# Antibody variants against a bacterial DUF1971 domain-containing protein

The target was a bacterial DUF1971 domain-containing protein: MSAPTPYRSTPVFDQDTLPAALRARHTTKAGVWGVIRVLEGELRLTILEPPSEVVITPGNPAVILPQQPHLVTPLGPMRMQVDFYDEAPN

The starting binder was this antibody Fv: VH: QITLKESGPTLVKPTQTLTLTCTFSGFSISAIETLVSWIRQPPGKALEWLASIFGNDHKLYNPSLKSRLTVTKDTSKNQVVLTMTNMDPVDTATYYCARLGNSGFDYWGQGTLVTVSS VL: DIQMTQSPSSLSTSVGDRVTITCRASQDIFDFLAWYQQKPGKAPKLLIYDADDLQSGVASRFSGSGSGTDFTFTISSLQPEDVATYFCQQALYYPVTFGQGTKLEIK

Predicted starting complex, target first:
């Protein structure tokens, strides 16, 4: 079995280009997982329900479950990208 | 109940500085998930996003207007303030403050018409 | 800047008719799209967010679809109170941009 591949990926964003919509409460659609990859620097992922936080670093991606409310906050200069999956990425 | 209301002058002369205040209730600007934006609409024309301010005091500005705009907040008063310099008659518009939720602005003030005339 | 182009610019139809308005983004905005209703003298009212999610308190006759660059807004059965101008909006790229609007009237 081959590993899942994303059906779409965002452009690379930095601390200035990260969309406002991603910096405030939002979700993926039903049946859509997100994988947040930090390419450089650090990005805080805040899960709103239940509340939790994690700092994402290069090589340590974070998984967003379908319809999971969250937001991201740059912790300084950074570059990141989101990969979207229509099945569990692991 | 969530509400927003714009206040400030309704008539401004060319070259003057406009200062508008958004006063809101039912949510706090200090919450990390909160984003308040200023959006204007010239009569009969499309809406134009001006600026946004986040609960963590991060600010975003429309690049075409960035040199003329400043947005600030006063957490204790639950207010956001927009300052726009060097007003011109083309800046005549209804000015709104609004809160962003997901990909859309879910709560809006009623708007205030600002007329710029000599 | 992302250009949001709506079609048609105006529409006149009858109560009970199905209304369709389209919105095209000049580049891929995924599903970061919202639809608004605006009546004269009033602020916009959010109807649809994330392309196809109905805002709380909004009538079920309103719906949205699409992803990427092409989006559709539908009123399944037009009611008299739906006379308004309708706008799309993208929130993926700066600056946030809005469509020029579609004015909806009843014959």
């Amino acid at each position: 079995m081959s590993a899942p591949t994303p059906y779409r990926s965002t452009p690379v964003f930095d601390q200035d280009t990260l969309p406002a919509a991603l910096r405030a409460r939002h979700t993926t659609k039903a049946g859509v997982w997100g994988v947040i990859r930090v390419l450089e620097g650090e990005l805080r992922l805040t899960i709103l329900e239940p509340p939790s936080e994690v700092v994402i670093t290069p090589g340590n991606p974070a998984v967003i479950l379908p319809q999971q409310p969250h937001l991201v906050t740059p912790l300084g200069p950074m570059r990141m990208q989101v990969d979207f999956y229509d099945e569990a990425p692991n | 109940q969530i509400t927003l209301k714009e206040s400030g002058p309704t008539l401004v002369k060319p070259t003057q500085t406009l200062t508008l205040t958004c006063t809101f209730s039912g949510f706090s600007i200090s919450a990390i998930e909160t984003l308040v934006s200023w959006i204007r609409q010239p009569p009969g024309k499309a809406l134009e996003w001006l600026a946004s301010i986040f609960g963590n005091d991060h600010k975003l500005y429309n690049p075409s207007l960035k040199s003329r705009l400043t947005v600030t907040k006063d957490t204790s008063k639950n207010q956001v303030v927009l300052t726009m310099t060097n007003m011109d008659p083309v800046d005549t518009a209804t000015y709104y403050c609004a809160r962003l939720g997901n990909s859309g602005f879910d709560y809006w003030g009623q708007g205030t018409l600002v007329t710029v005339s000599s | 800047d992302i250009q949001m182009t709506q079609s048609p610019s105006s529409l006149s139809t009858s109560v009970g008719d199905r209304v369709t308005i389209t919105c095209r983004a000049s580049q891929d905005i995924f599903d970061f799209l919202a639809w608004y209703q605006q009546k004269p003298g009033k602020a916009p009212k959010l109807l649809i967010y994330d392309a196809d999610d109905l805002q709380s308190g909004v009538a079920s006759r309103f719906s949205g679809s699409g992803s990427g660059t092409d989006f559709t807004f539908t009123i399944s059965s037009l009611q008299p109170e739906d006379v308004a101008t309708y706008f799309c909006q993208q929130a993926l790229y700066y600056p946030v941009t809005f469509g020029q609007g579609t004015k909806l009237e009843i014959k």

All structures and outcomes here were computed, and none was confirmed by experiment.

## The CDR-H3 and CDR-L1 loops

The first mutant carried H:G101R (H: and L: mark the binder's sequentially numbered heavy and light chains; target residues have no prefix). The glycine had made no consistent target contact. Under this replacement, predicted binding was far better than at the start.

H:R101 lay against R25, while H:E33 gained a salt bridge to R25 and contact with L48, and H:L35 reached A24. Neighboring arginines can stack despite their like charges, particularly beside a carboxylate, so the added contacts probably outweighed the repulsion. This mutant became the running best.

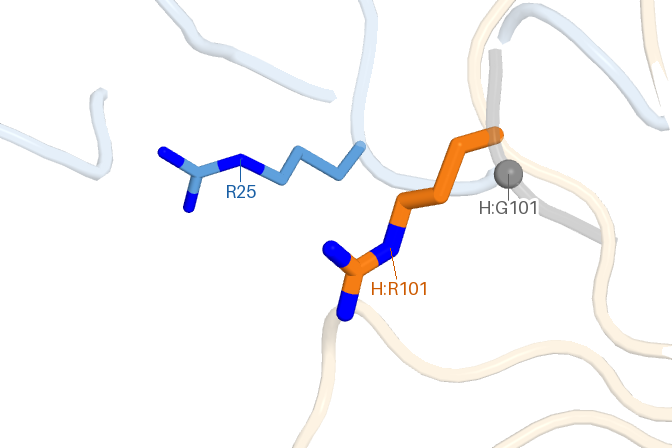
H:G101R beside R25, with the old side chain in gray, the new one in orange and target residues in blue. These views use one predicted model apiece and draw its polar contacts as dashes; the text counts only contacts that most of the models share.

The next mutant combined H:S103T and L:F30Y. The serine had no regular target partner, whereas the phenylalanine lay across R8, S9, T10, P11 and F84. In this variant, modelled recognition of the target improved over the running best.

H:T103 grazed A21, and L:Y30 kept only R8 and P11. Nearby, L:F32 gained P19 and L:L92 gained F13, while L:D31 stopped resting against K29. These adjustments may have helped, but neither replacement could be credited alone. Both were carried forward.

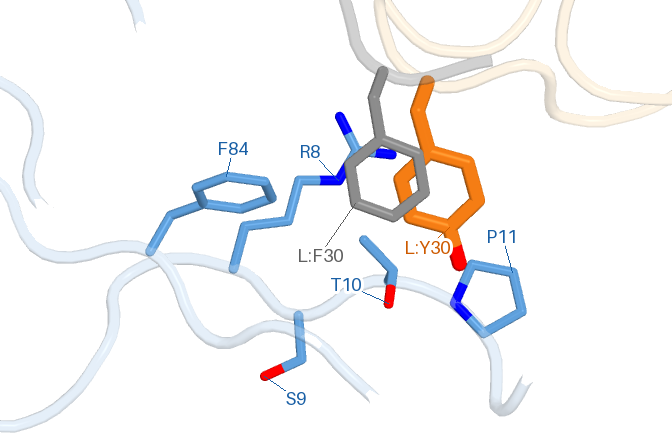
L:F30Y with target residues R8, S9, T10, P11 and F84.

L:Y30L then exchanged the ring touching R8 and P11 for a smaller aliphatic side chain. With it in place, the binder was predicted to outperform the running best.

The leucine met R8 and T10, and L:L92 picked up P11, although L:F32 lost P19. A compact hydrophobic group perhaps fitted this surface more easily than tyrosine and left room for L:L92. The leucine joined the running best.

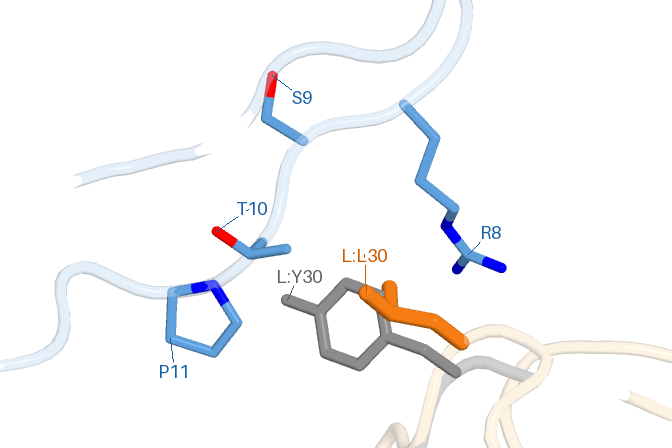
L:Y30L with target residues R8, S9, T10 and P11.

## Around the short helix and the light-chain contacts

H:F54Y and L:D52V were tried together. The phenylalanine had rested against A20 and R23 on the target's short helix, and the aspartate had formed a salt bridge with K29. With this pair, the binder was expected to bind less tightly than the running best.

H:Y54 kept R23 but lost A20, L:V52 only brushed K29, and H:L100 lost A21. A new salt bridge from L:D31 to K29 apparently did not compensate. Poorer helix packing, the missing charge or both could have been responsible, and neither replacement was kept.

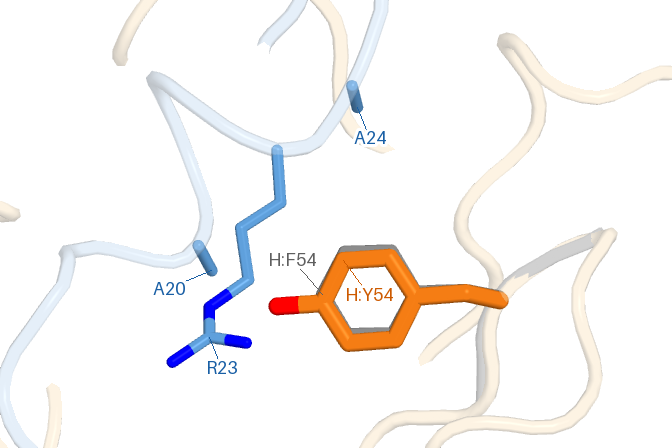
H:F54Y with target residues A20, R23 and A24.

L:V96I enlarged a CDR-L3 residue that had no lasting contact with the target. By prediction, this binder should have bound about as avidly as the running best.

The isoleucine also stayed out of reach, which probably explained the indifference, although L:F32 regained P19. Valine was retained.

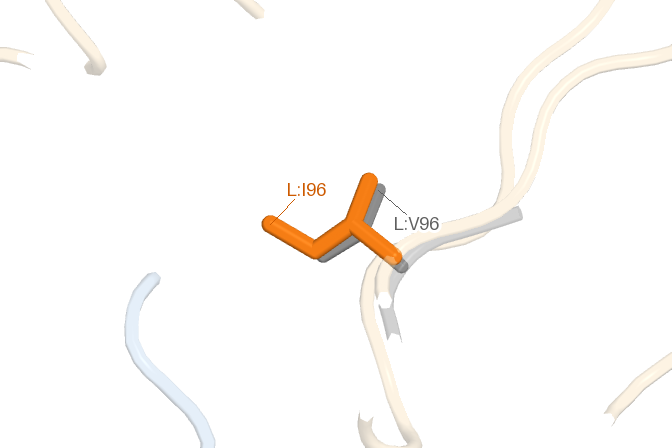
L:V96I, with no target residue close enough to be drawn.

L:L30I moved the branch point of the side chain touching R8 and T10. In this variant, the binder's computed hold on the target was essentially unchanged.

Isoleucine touched the same residues, suggesting that either aliphatic shape suited the site. L:Y94 lost its contacts with T17 and L18, including the hydrogen bond to the L18 backbone, at no evident cost. The running best kept leucine.

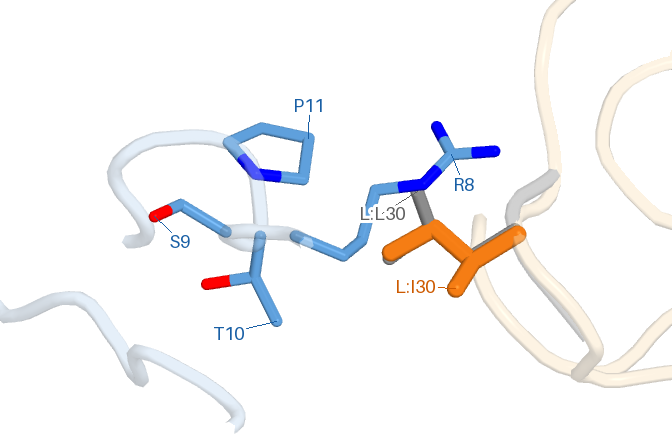
L:L30I with target residues R8, S9, T10 and P11.

## The target surface from P19 to K29

H:E33Q removed the charge from a CDR-H1 residue that had lain against R25 and L48, holding R25 through both a salt bridge and a backbone-to-backbone hydrogen bond. Under this replacement, predicted binding was largely unaffected.

Glutamine preserved the packing and the backbone bond, and made a hydrogen bond to R25 in place of the salt bridge. Shape and polarity therefore seemed to matter more here than charge, even with H:R101 nearby. Glutamate stayed.

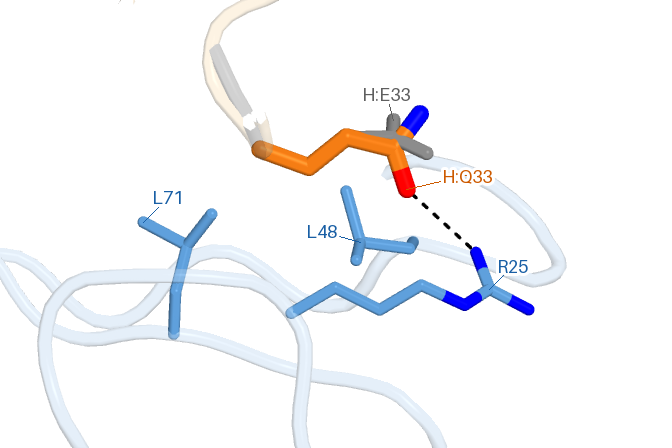
H:E33Q with target residues R25, L48 and L71.

L:A91G deleted the methyl group of a residue in glancing contact with P19 and A21. With it in place, the modelled binder roughly matched the running best.

Glycine still skimmed P19, and L:F32 gained contact there, while H:H58 lost its packing against R23 and L:L92 lost P11. The methyl group apparently contributed little, and the replacement was not adopted.

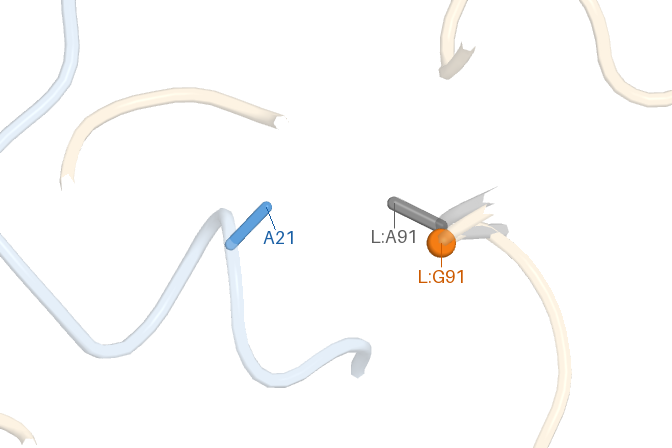
L:A91G beside target residue A21.

L:D53Y put an aromatic ring where a CDR-L2 aspartate had formed a salt bridge with K29. With it, the binder was expected to bind about as tightly as the running best.

The tyrosine lay along K29 and hydrogen-bonded to the A30 backbone. L:D31 gained a salt bridge to K29, and L:Y94 lost its packing against L18. Lysine offers a hydrocarbon stem as well as a charged tip, so this was plausibly an even trade. Aspartate was retained.

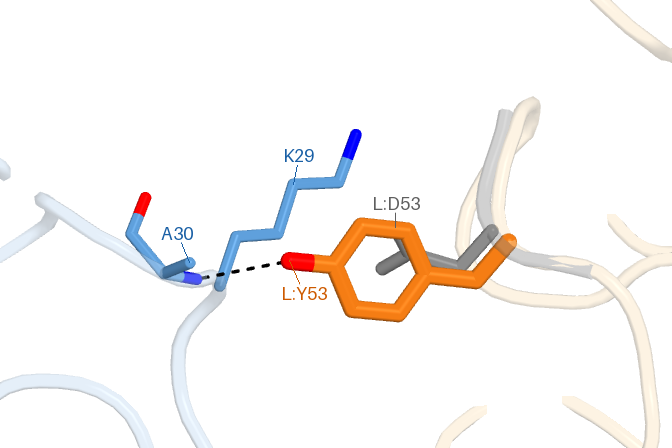
L:D53Y with target residues K29 and A30.

## Hydrophobic contacts of CDR-H1 and CDR-L3

Another mutant paired H:I32L with L:L92F. The isoleucine had touched L71, and the leucine had sat against P11 and F13. According to the prediction, this binder should have bound less avidly than the running best.

Both new residues kept those partners, and H:L32 added T46. L:D31 also gained a salt bridge to K29, and L:F32 reached P19. The contacts did not explain the decline, nor could it be assigned to either replacement. Both were dropped.

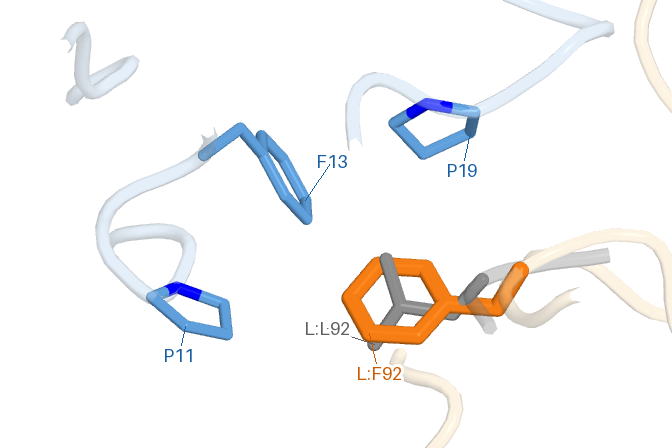
L:L92F with target residues P11, F13 and P19.

H:L35W placed tryptophan where leucine had contacted A20 and A24. In this variant, the binder's predicted hold was weaker than that of the running best.

The indole met A20 and R23 but not A24, and H:L100 lost A21, while L:D31 gained the K29 salt bridge. Alanines let a partner approach closely, so the bulky ring may have disturbed a snug fit around the helix. Leucine stayed.

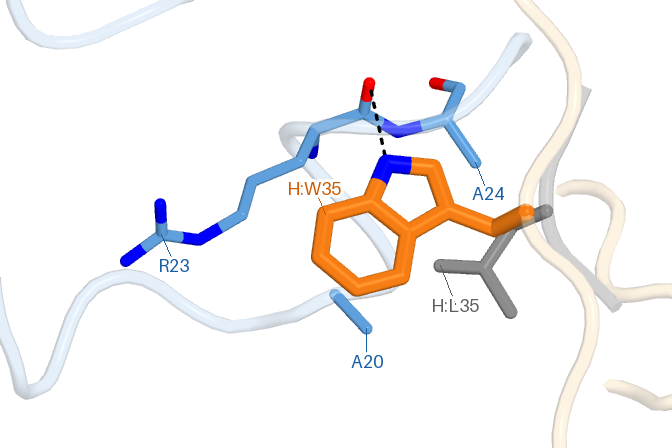
H:L35W with target residues A20, R23 and A24.

## CDR-H3 along R25 to T27, and the light-chain loops

H:N102K changed an asparagine that had made a backbone-to-backbone hydrogen bond with R25, leaned on H26 and hydrogen-bonded to the T27 backbone. Under this replacement, computed binding was worse than for the running best.

Lysine kept the R25 and H26 contacts but lost the T27 bond, and H:L100 lost A21. A long, positive side chain was probably a poor substitute for a short polar one so near the target's backbone. It was not kept.

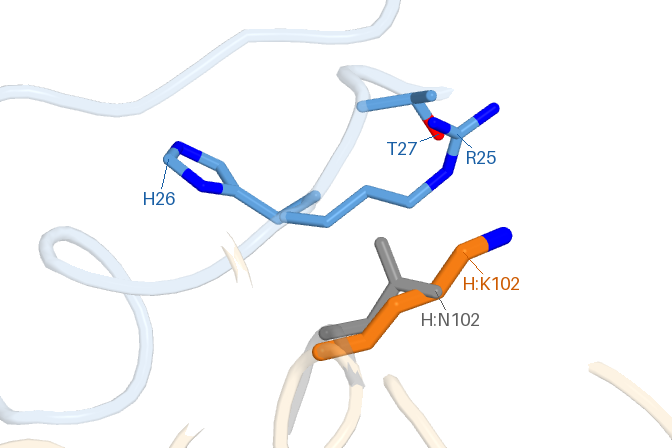
H:N102K with target residues R25, H26 and T27.

H:N102R replaced the same asparagine, the partner of R25, H26 and T27. In this variant, predicted recognition was poorer than in the running best.

Arginine formed a hydrogen bond to T27, but the bonds to the R25 and T27 backbones and the H26 contact disappeared. Elsewhere, L:S67 gained a hydrogen bond to R8. Length or positive charge again seemed the likely problem, and asparagine remained.

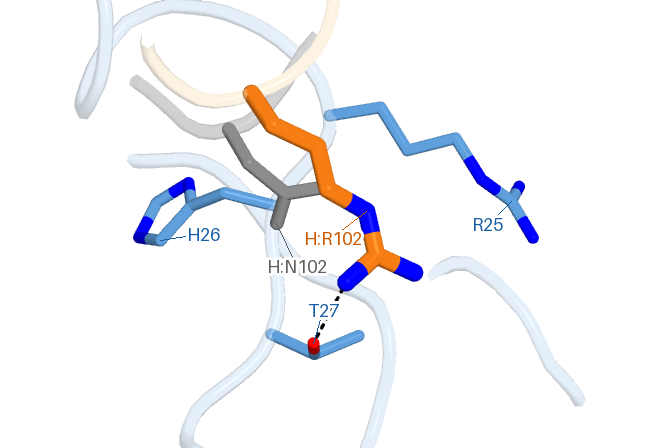
H:N102R with target residues R25, H26 and T27.

H:R101D was combined with L:L30F. The arginine had lain against R25, and the leucine against R8 and T10. With both in place, the binder was predicted to underperform the running best by a wide margin.

H:D101 formed a salt bridge with R25, but H:E33 lost its own. L:F30 spread across R8, S9, T10 and P11, while L:L92 lost P11 and L:Y94 lost T17. New links from L:D31 to K29 and L:S67 to R8 did not rescue the design. Charge pairing may have been a poor exchange for arginine's packing, though the ring could also have contributed. Neither replacement was kept.

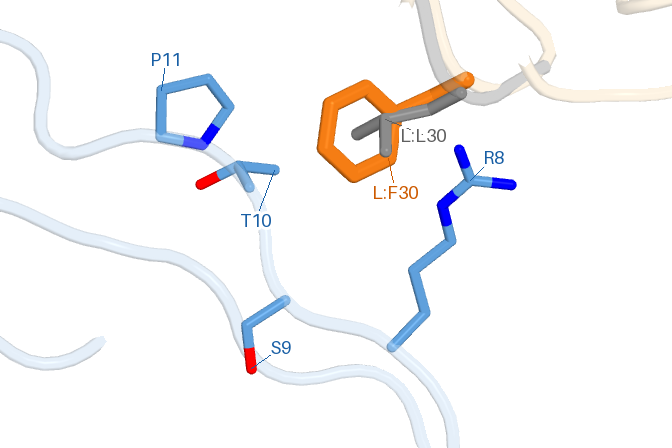
L:L30F with target residues R8, S9, T10 and P11.

H:N102D was tried with L:Y94R. The asparagine had engaged R25, H26 and T27, while the tyrosine had covered T17 through A20 and hydrogen-bonded to the L18 and A20 backbones. With this pair, the binder was expected to bind about as tightly as the running best.

Aspartate preserved the asparagine's contacts and added a hydrogen bond to T27. L:R94 bonded to the D16 and L18 backbones but lacked the ring's packing, while H:L100 lost A20 and L:L92 lost P11. Both replacements might have been neutral, or a gain might have masked a loss. Neither was carried forward.

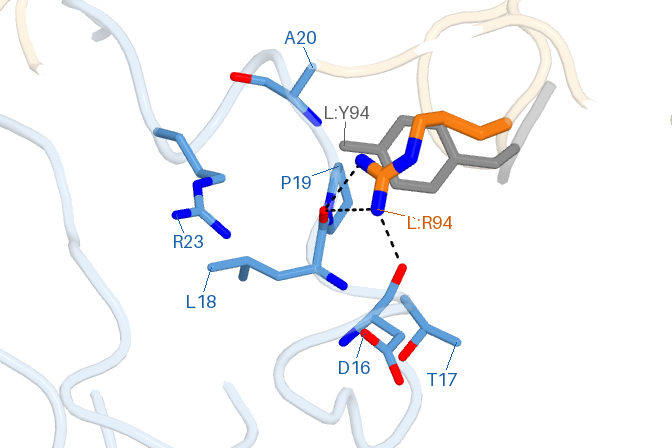
L:Y94R with target residues D16 through A20 and R23.

## The whole interface

The best design overall carried H:G101R, H:S103T and L:F30L, and was predicted to bind far better than the start: VH: QITLKESGPTLVKPTQTLTLTCTFSGFSISAIETLVSWIRQPPGKALEWLASIFGNDHKLYNPSLKSRLTVTKDTSKNQVVLTMTNMDPVDTATYYCARLRNTGFDYWGQGTLVTVSS VL: DIQMTQSPSSLSTSVGDRVTITCRASQDILDFLAWYQQKPGKAPKLLIYDADDLQSGVASRFSGSGSGTDFTFTISSLQPEDVATYFCQQALYYPVTFGQGTKLEIK

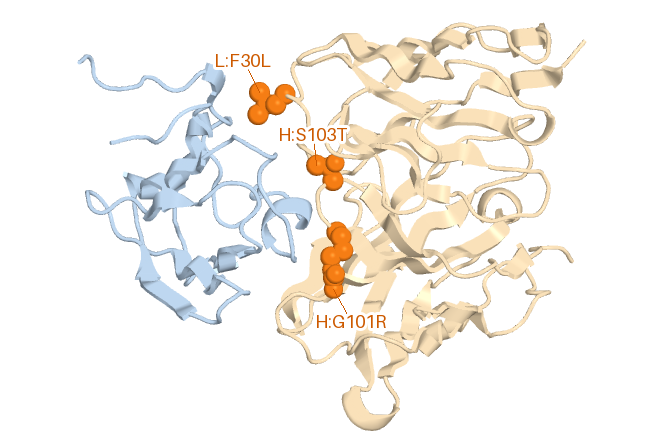
The final complex, with the target in pale blue, the binder in pale orange and side chains that differ from the start as orange spheres.

The predictions favored a binder that fitted closely along R25 to T27. Arginine at H:101 gave the largest gain despite facing another arginine. H:102 appeared to need a short polar side chain able to bond to the target's backbone, and H:33 accepted either glutamate or glutamine.

Around the helix, the favored design used H:L35, H:F54, H:L60, H:L100 and L:Y94 to surround A20, with H:H58 hydrogen-bonding to R23. Further out, leucine or isoleucine at L:30 suited R8 and T10, L:L92 covered P11 and F13, and H:I32 met L71. Aspartates paired with R8 (L:D28) and K29 (L:D52 and L:D53), although tyrosine served equally at L:53.

The predictions argued against tryptophan at H:35 and lysine or arginine at H:102. They also disfavored H:F54Y with L:D52V, H:I32L with L:L92F and especially H:R101D with L:L30F, though only as pairs. Overall, they favored preserving helix packing and backbone hydrogen bonds over simply adding bulk or matching charges.